# Interface edits in a minibinder against a DUF4926 protein

The target was a DUF4926 domain-containing protein from Cyanobacteriota.

Target sequence: MMKPELLDVIELIVDVPKHNLKVGDQGTIVEQFTDTACEVEFTNDYGETLVCAAFSTDQFIVVWKNETRSWVSMCDRLTAIFDLLSGNRQEEVLNFARSLYQQQETA

Starting binder sequence: MSLRLEILIILDEMGLSSSDSRIIMNALGLAALEVKDKSPDEQIEIFYEVLKKYLSESEAEEIKNVLIKNKDSKFSNFMERMVELGAKLKQ

Predicted starting complex, target first:
């Protein structure tokens, strides 16, 4: 698991209408108060701060680790989301992955 | 980019760990809470003295110069964020 730390980049996995933020929006961690809450700064393409607010760790995944200067792998990102799902939804994801694999084999 | 993020990037470039950077930012927050009613010049000087407790004089001066450069612009927002941090640390 990628523990959110200062200067890590996160990606939202839910919309946050309060701040006019959407799934996929990325921001940088500027404060870590608890294991479940971080303060994240979102900027526009010009580097201007749009939002700086607290977010729960169930609203985002870490996509860049500053300590290692590396992007989080697709596998680890998927695992992070998967671990947040209920057992029923985990089963649906597994079924869909299996279906995609079968489609790929017929090529 | 906020001054808080600029300072964090500078601390990272100086080689500080995430843990050490948090310690420094928390110290600045507690100091900000105590000096929130003072002038920007006084606030920056006090931040410089706090920074020297953790950093070399030249490293602390680098950050002080960033604060001075932004005294009439981003510094007021930085003070607000640091006062909020200090208040949270004291609850």
């Amino acid at each position: 698991m990628m523990k959110p730390e200062l200067l890590d980049v996160i990606e939202l996995i839910v919309d946050v209408p309060k701040h006019n933020l959407k799934v996929g929006d990325q921001g940088t961690i500027v404060e870590q108060f608890t294991d479940t809450a971080c303060e994240v700064e979102f900027t526009n393409d010009y580097g201007e701060t749009l939002v700086c607010a607290a977010f729960s760790t169930d609203q985002f995944i870490v996509v860049w680790k500053n300590e290692t200067r590396s992007w989080v792998s697709m596998c680890d990102r998927l695992t992070a989301i998967f671990d947040l799902l209920s057992g029923n939804r985990q089963e649906e994801v597994l079924n869909f992955a299996r279906s995609l694999y079968q489609q790929q084999e017929t090529a | 980019m906020s001054l808080r993020l600029e300072i964090l990037i500078i601390l990272d470039e100086m080689g500080l760990s995430s843990s050490d950077s948090r310690i420094i930012m928390n110290a600045l927050g507690l100091a900000a809470l105590e000096v929130k009613d003072k002038s920007p010049d006084e606030q920056i000087e006090i931040f410089y003295e706090v920074l020297k407790k953790y950093l070399s004089e030249s490293e602390a001066e680098e950050i002080k110069n960033v604060l001075i450069k932004n005294k009439d612009s981003k510094f007021s927002n930085f003070m607000e964020r640091m006062v909020e941090l200090g208040a949270k640390l004291k609850q």

All structures and binding effects described here, however plausible, were computed and not measured.

## Binder contacts near target Leu6 and Gln32

The first variant changed the binder's serine 21 to glutamine, arginine 22 to isoleucine and asparagine 26 to lysine, all in helix 2. It was predicted to impair binding relative to the starting design, which remained the reference. Binder Arg22 had rested against target Leu6 and Gln32 and hydrogen-bonded to the Gln32 backbone. An isoleucine side chain cannot make that bond, but the variant's placement was too uncertain to establish a cause.

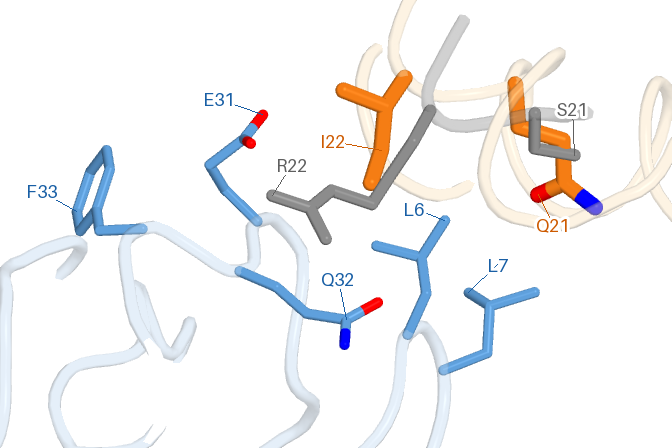
Arginine 22 to isoleucine and serine 21 to glutamine, with old side chains gray, new ones orange, and target Leu6, Gln32 and their neighbours blue. In every panel, a dashed line is a polar contact in that particular model; the description keeps to bonds found in a majority of the models.

Changing leucine 8 to alanine, arginine 22 to serine and lysine 88 to glutamate was predicted to impair binding severely. Binder Leu8, in helix 1, had covered target Leu6, Leu7 and Val30, while Lys88, in helix 5, lay against target Phe33. No reliable complex emerged, possibly in part because alanine is too small for that hydrophobic patch.

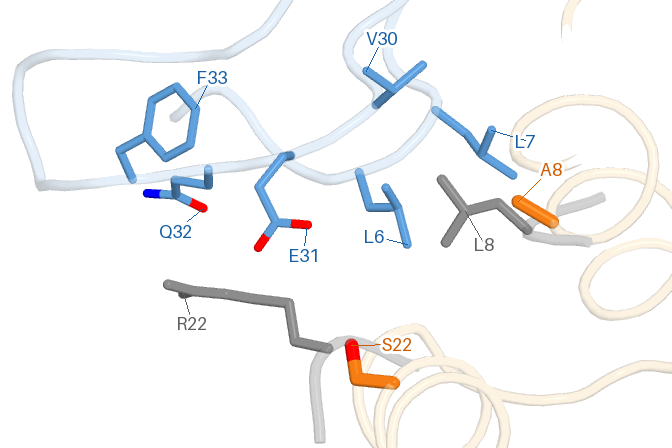
Leucine 8 to alanine and arginine 22 to serine, beside target Leu6, Leu7, Val30 and Gln32.

A large impairment was also predicted for methionine 1 to glutamine, leucine 8 to arginine, arginine 22 to glutamate and lysine 88 to valine together. Binder Met1 had bonded to target Gly47, backbone to backbone. A charge facing the hydrophobic patch and a reversed charge at binder position 22 seemed likelier causes, although the new contacts could not be determined.

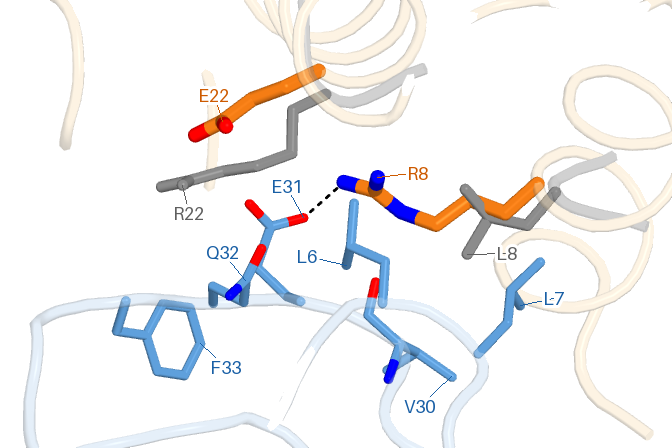
Leucine 8 to arginine and arginine 22 to glutamate, beside target Leu6, Leu7, Val30 and Gln32.

## The surface around target Val30 and Glu41

Arginine 4 to glutamine, in helix 1, was predicted to improve binding, and this variant became the reference. Binder Arg4 had formed a salt bridge with target Glu39, whereas Gln4 packed against target Val30 and hydrogen-bonded to its backbone. Binder Lys88 also gained a salt bridge to target Glu31. The shorter, neutral side chain may have let the binder settle more favorably.

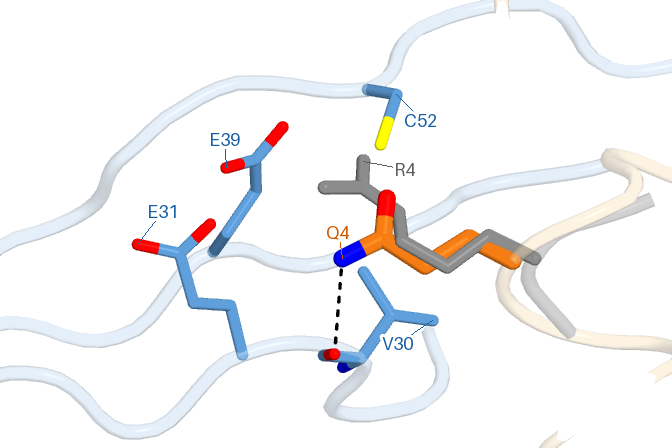
Arginine 4 to glutamine, near target Val30, Glu31 and Glu39.

The next variant combined serine 2 to tyrosine, serine 18 to leucine, arginine 22 to tyrosine and leucine 85 to lysine, and was predicted to impair binding greatly. In the reference, binder Ser2 hydrogen-bonded to target Glu41, Ser18 to the target backbone at Leu6, and Arg22 to that backbone at Gln32 and Phe33. Binder Leu85 leaned on target Glu31. With so much altered and no dependable binding arrangement, no single edit could be blamed.

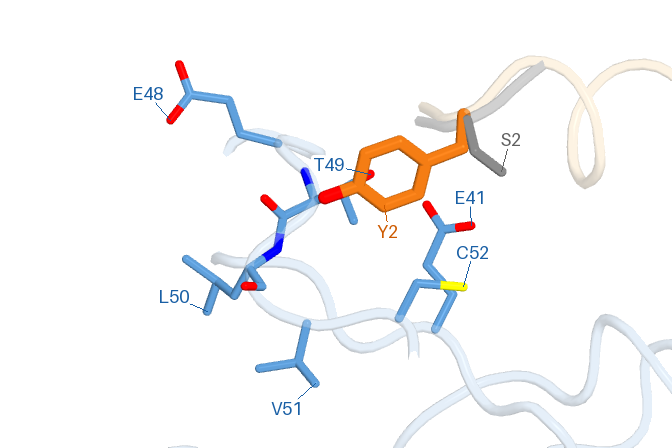
Serine 2 to tyrosine, overlaid on the reference pose near target Glu41, Thr49 and Cys52.

Leucine 5 to methionine, in helix 1, was predicted to impair binding. Met5 kept the leucine's packing against target Val30 and Glu41 and also reached target Thr28, so the contacts did not explain the decline.

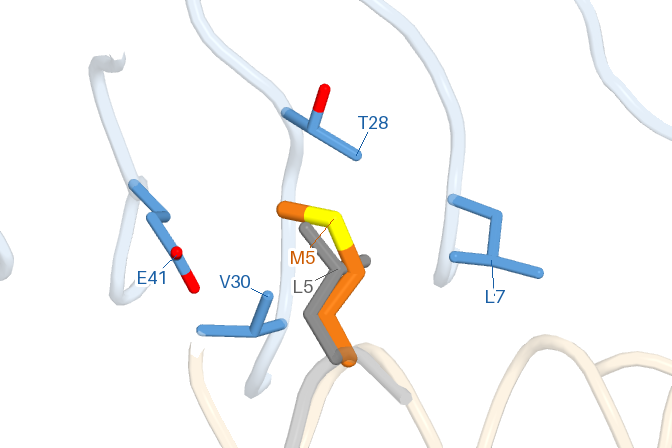
Leucine 5 to methionine, facing target Thr28, Val30 and Glu41.

Together, glutamine 4 to valine, serine 21 to aspartate and arginine 81 to leucine were predicted to impair binding sharply. Valine could not reproduce the side-chain hydrogen bond from binder Gln4 to target Val30. Binder Arg81 had contacted target Cys52, and Ser21 had only grazed target Leu6. The variant could not be placed with confidence, leaving each edit's share unresolved.

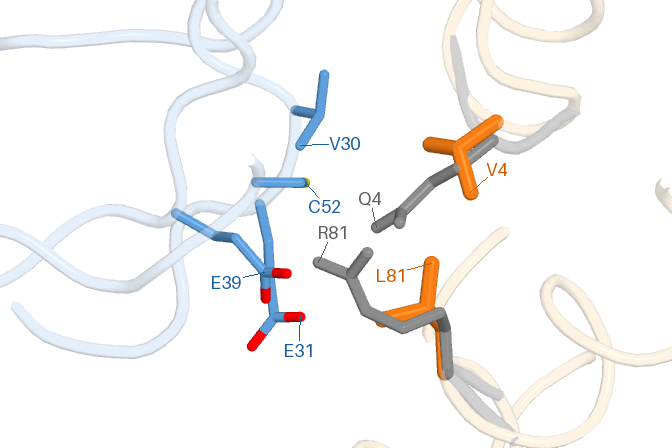
Arginine 81 to leucine and glutamine 4 to valine, overlaid on the reference pose near target Val30, Glu39 and Cys52.

## Binder helix 5 at target Phe33

An improvement in binding was predicted for lysine 88 to phenylalanine, which was carried into the reference. Phe88 kept the contact with target Phe33 but gave up the salt bridge to target Glu31. Elsewhere, binder Ser18 gained packing against target Glu5, and binder Gln4 lost its contacts with target Val30. An aromatic partner for Phe33 may have been worth more than the charge pair.

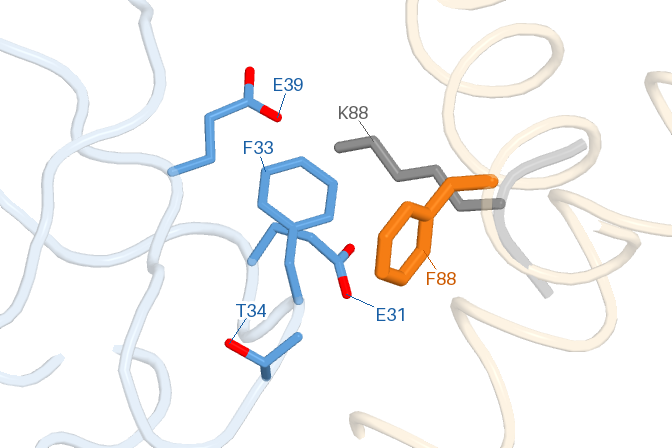
Lysine 88 to phenylalanine, beside target Glu31, Phe33 and Thr34.

## Binder helices 1 to 3

Aspartate 12 to threonine, in helix 1, was predicted to impair binding strongly. Asp12 had packed against target Leu7, hydrogen-bonded to target Asn66 and formed a salt bridge with target Arg69. Thr12 merely brushed these residues, and binder Leu5 lost its packing against target Glu41. The site appeared to need a carboxylate, whose charge a hydroxyl cannot replace.

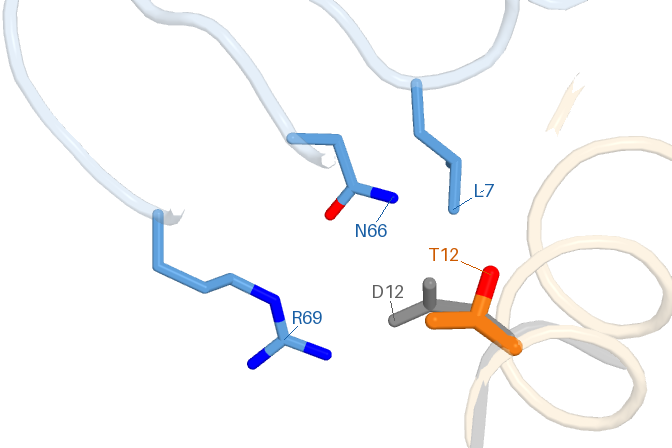
Aspartate 12 to threonine, facing target Leu7, Asn66 and Arg69.

Leucine 5 to arginine, leucine 11 to methionine and serine 21 to alanine were jointly predicted to improve binding, and all entered the reference. Binder Arg5 still packed against target Val30, now also lay against and hydrogen-bonded to target Thr28, and formed a salt bridge with target Glu41. Binder Ile9 gained contact with target Leu7. Like their predecessors, Met11 made no lasting contact and Ala21 only skimmed target Leu6. Arg5 was the likeliest contributor, offering polar interactions that leucine and methionine lacked, but it was not tested alone.

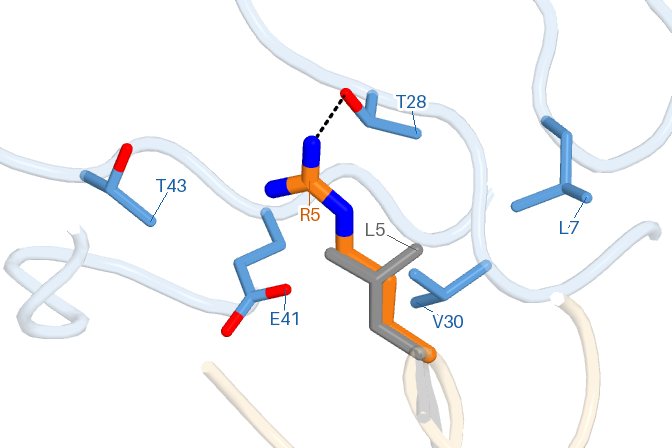
Leucine 5 to arginine, facing target Thr28, Val30 and Glu41.

For aspartate 12 to tyrosine, alanine 21 to leucine and phenylalanine 88 to tyrosine, the prediction was greatly impaired binding. Tyr12 packed against target Leu7, Asn66 and Arg69 and bonded to the Asn66 backbone, but the salt bridge disappeared. Leu21 made only glancing contact, and Tyr88 met target Phe33 and Thr34 as Phe88 had. Binder Ser18 and Arg22 lost their hydrogen bonds to the target backbone. As with threonine, the missing charge at position 12 was a plausible cause.

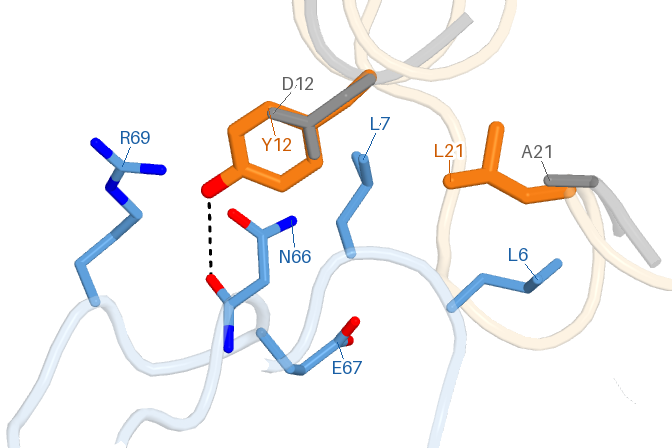
Aspartate 12 to tyrosine and alanine 21 to leucine, near target Leu6, Leu7, Asn66 and Arg69.

A variant carrying leucine 8 to phenylalanine, arginine 22 to serine and glycine 29 to lysine was predicted to impair binding severely. Binder Gly29 had no stable target contact. The ring may have fitted target Leu6, Leu7 and Val30 poorly, or serine may have fallen short of target Gln32, but the modelled complex was too uncertain to tell.

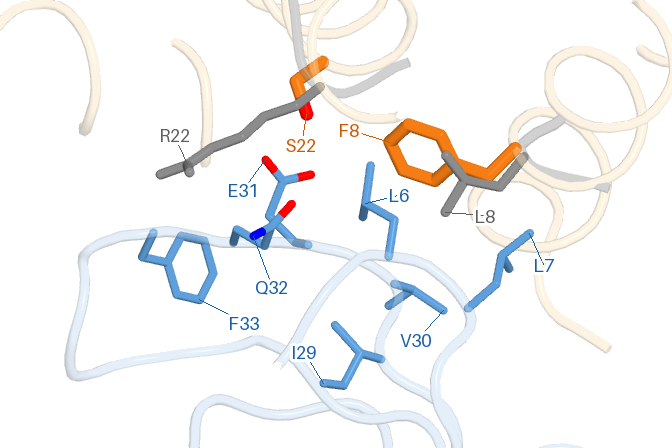
Leucine 8 to phenylalanine and arginine 22 to serine, beside target Leu6, Leu7, Val30 and Gln32.

Serine 2 to alanine, serine 18 to aspartate, arginine 22 to alanine and methionine 25 to alanine were likewise predicted to impair binding greatly. The edits removed side chains that had hydrogen-bonded to target Glu41, Leu6 and Gln32, whereas binder Met25 had scarcely reached target Glu31. Asp18 might also have repelled target Glu5, though no trustworthy structure was available to check this.

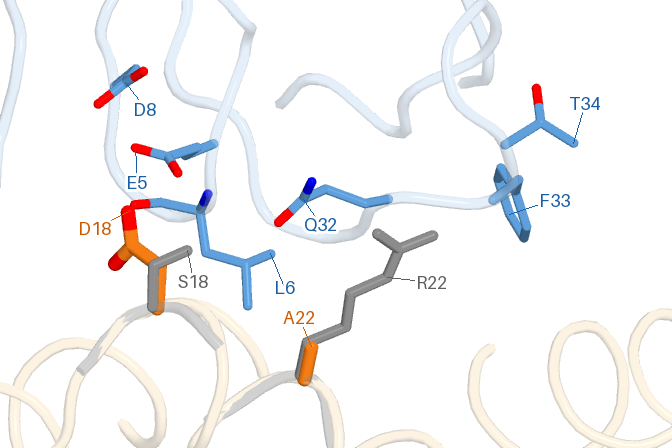
Serine 18 to aspartate and arginine 22 to alanine, overlaid on the reference pose near target Glu5, Leu6 and Gln32.

Phenylalanine 47 to leucine, in helix 3, was predicted to leave binding essentially unchanged and was not kept. Neither residue steadily touched the target. Binder Arg22 lost its hydrogen bond to target Gln32, and binder Leu85 its packing against target Glu31, suggesting that these contacts were dispensable.

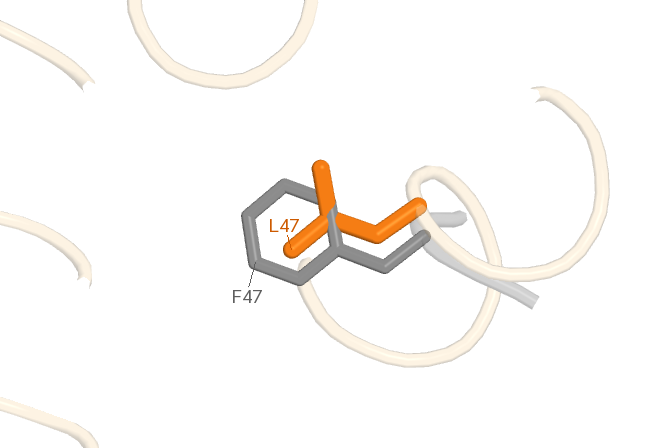
Phenylalanine 47 to leucine, with no target residue near enough to be drawn.

## The binder's N-terminal loop and helix 5 near target Cys52

Serine 2 to threonine made little difference to predicted binding, so the reference stood. Thr2 preserved the hydrogen bonding to target Glu41 and added packing against target Glu41 and Cys52. Its backbone bond to target Thr49 was lost, as was the bond from binder Arg22 to target Gln32, so gains and losses may have cancelled.

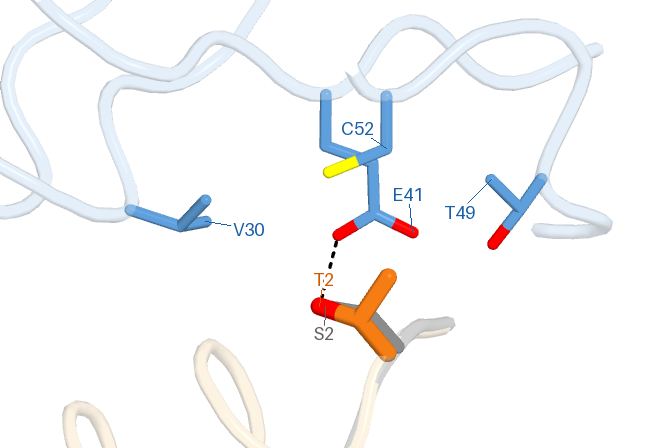
Serine 2 to threonine, among target Glu41, Thr49 and Cys52.

Combining serine 2 to glutamine, isoleucine 23 to glutamate, glutamate 84 to asparagine and alanine 87 to serine was predicted to improve binding, giving a new reference. Gln2 kept the backbone hydrogen bond to target Glu41 and exchanged the serine's other bonds for packing against target Glu41, Thr49 and Cys52. Asn84 lightly touched target Phe33, while binder positions 23 and 87 still lacked steady contacts. Binder Gln4 regained packing against target Val30, and binder Arg81 settled against target Cys52 and bonded to its backbone. A closer fit around Cys52 may explain the gain, although no edit was isolated.

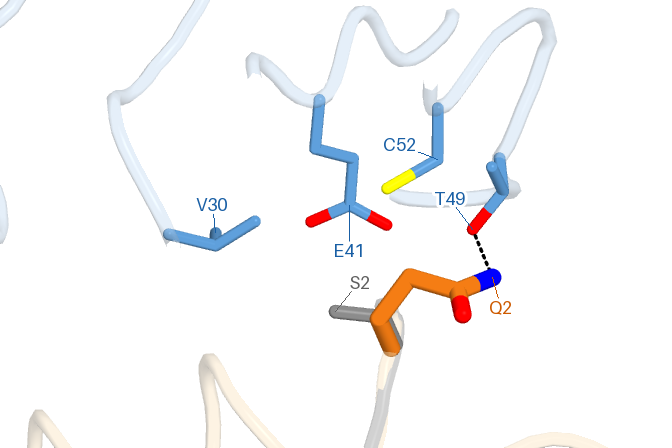
Serine 2 to glutamine, among target Glu41, Thr49 and Cys52.

Arginine 81 to phenylalanine, in helix 5, was predicted to impair binding by a large margin. Arg81 had formed a salt bridge with target Glu39 in addition to engaging target Cys52. Phe81 only packed against Glu39, and binder Ser18 lost its packing against target Glu5. The site apparently favored a positive hydrogen-bond donor over hydrophobic bulk.

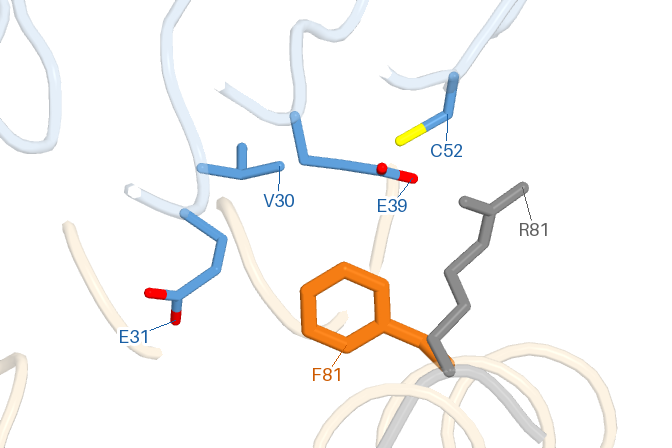
Arginine 81 to phenylalanine, beside target Glu39 and Cys52.

## The whole interface

The best design carried arginine 4 to glutamine, lysine 88 to phenylalanine, and the grouped edits that introduced Arg5, Met11 and Ala21, then Gln2, Glu23, Asn84 and Ser87. It was predicted to bind far better than the starting design, with a confidently modelled interface.

Final binder sequence: MQLQREILIIMDEMGLSSSDAREIMNALGLAALEVKDKSPDEQIEIFYEVLKKYLSESEAEEIKNVLIKNKDSKFSNFMERMVNLGSFLKQ

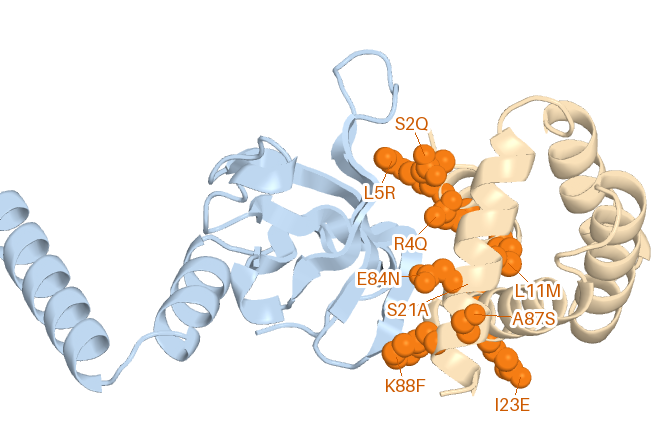
The final complex, with the target pale blue, the binder pale orange and side chains that differ from the start as orange spheres.

The predictions favored a binder that combined hydrophobic packing with matched charges. Binder Leu8 and Ile9 covered the target patch of Leu6, Leu7 and Val30, while binder Leu85 and aromatic Phe88 met target Phe33. Binder Asp12 paired with target Arg69, Arg81 with target Glu39, and Arg5 with target Glu41, with single edits supporting Asp12 and Arg81 most directly. Neutral glutamine suited binder position 4 better than arginine, and position 2 accepted serine, threonine or glutamine while its backbone bonded to target Glu41.

The predictions argued against removing the charge at binder position 12 or 81, and against methionine at position 5. They also favored keeping binder Leu8, Ser18 and Arg22, although these were only ever replaced alongside other edits. Added packing alone did not ensure better predicted binding.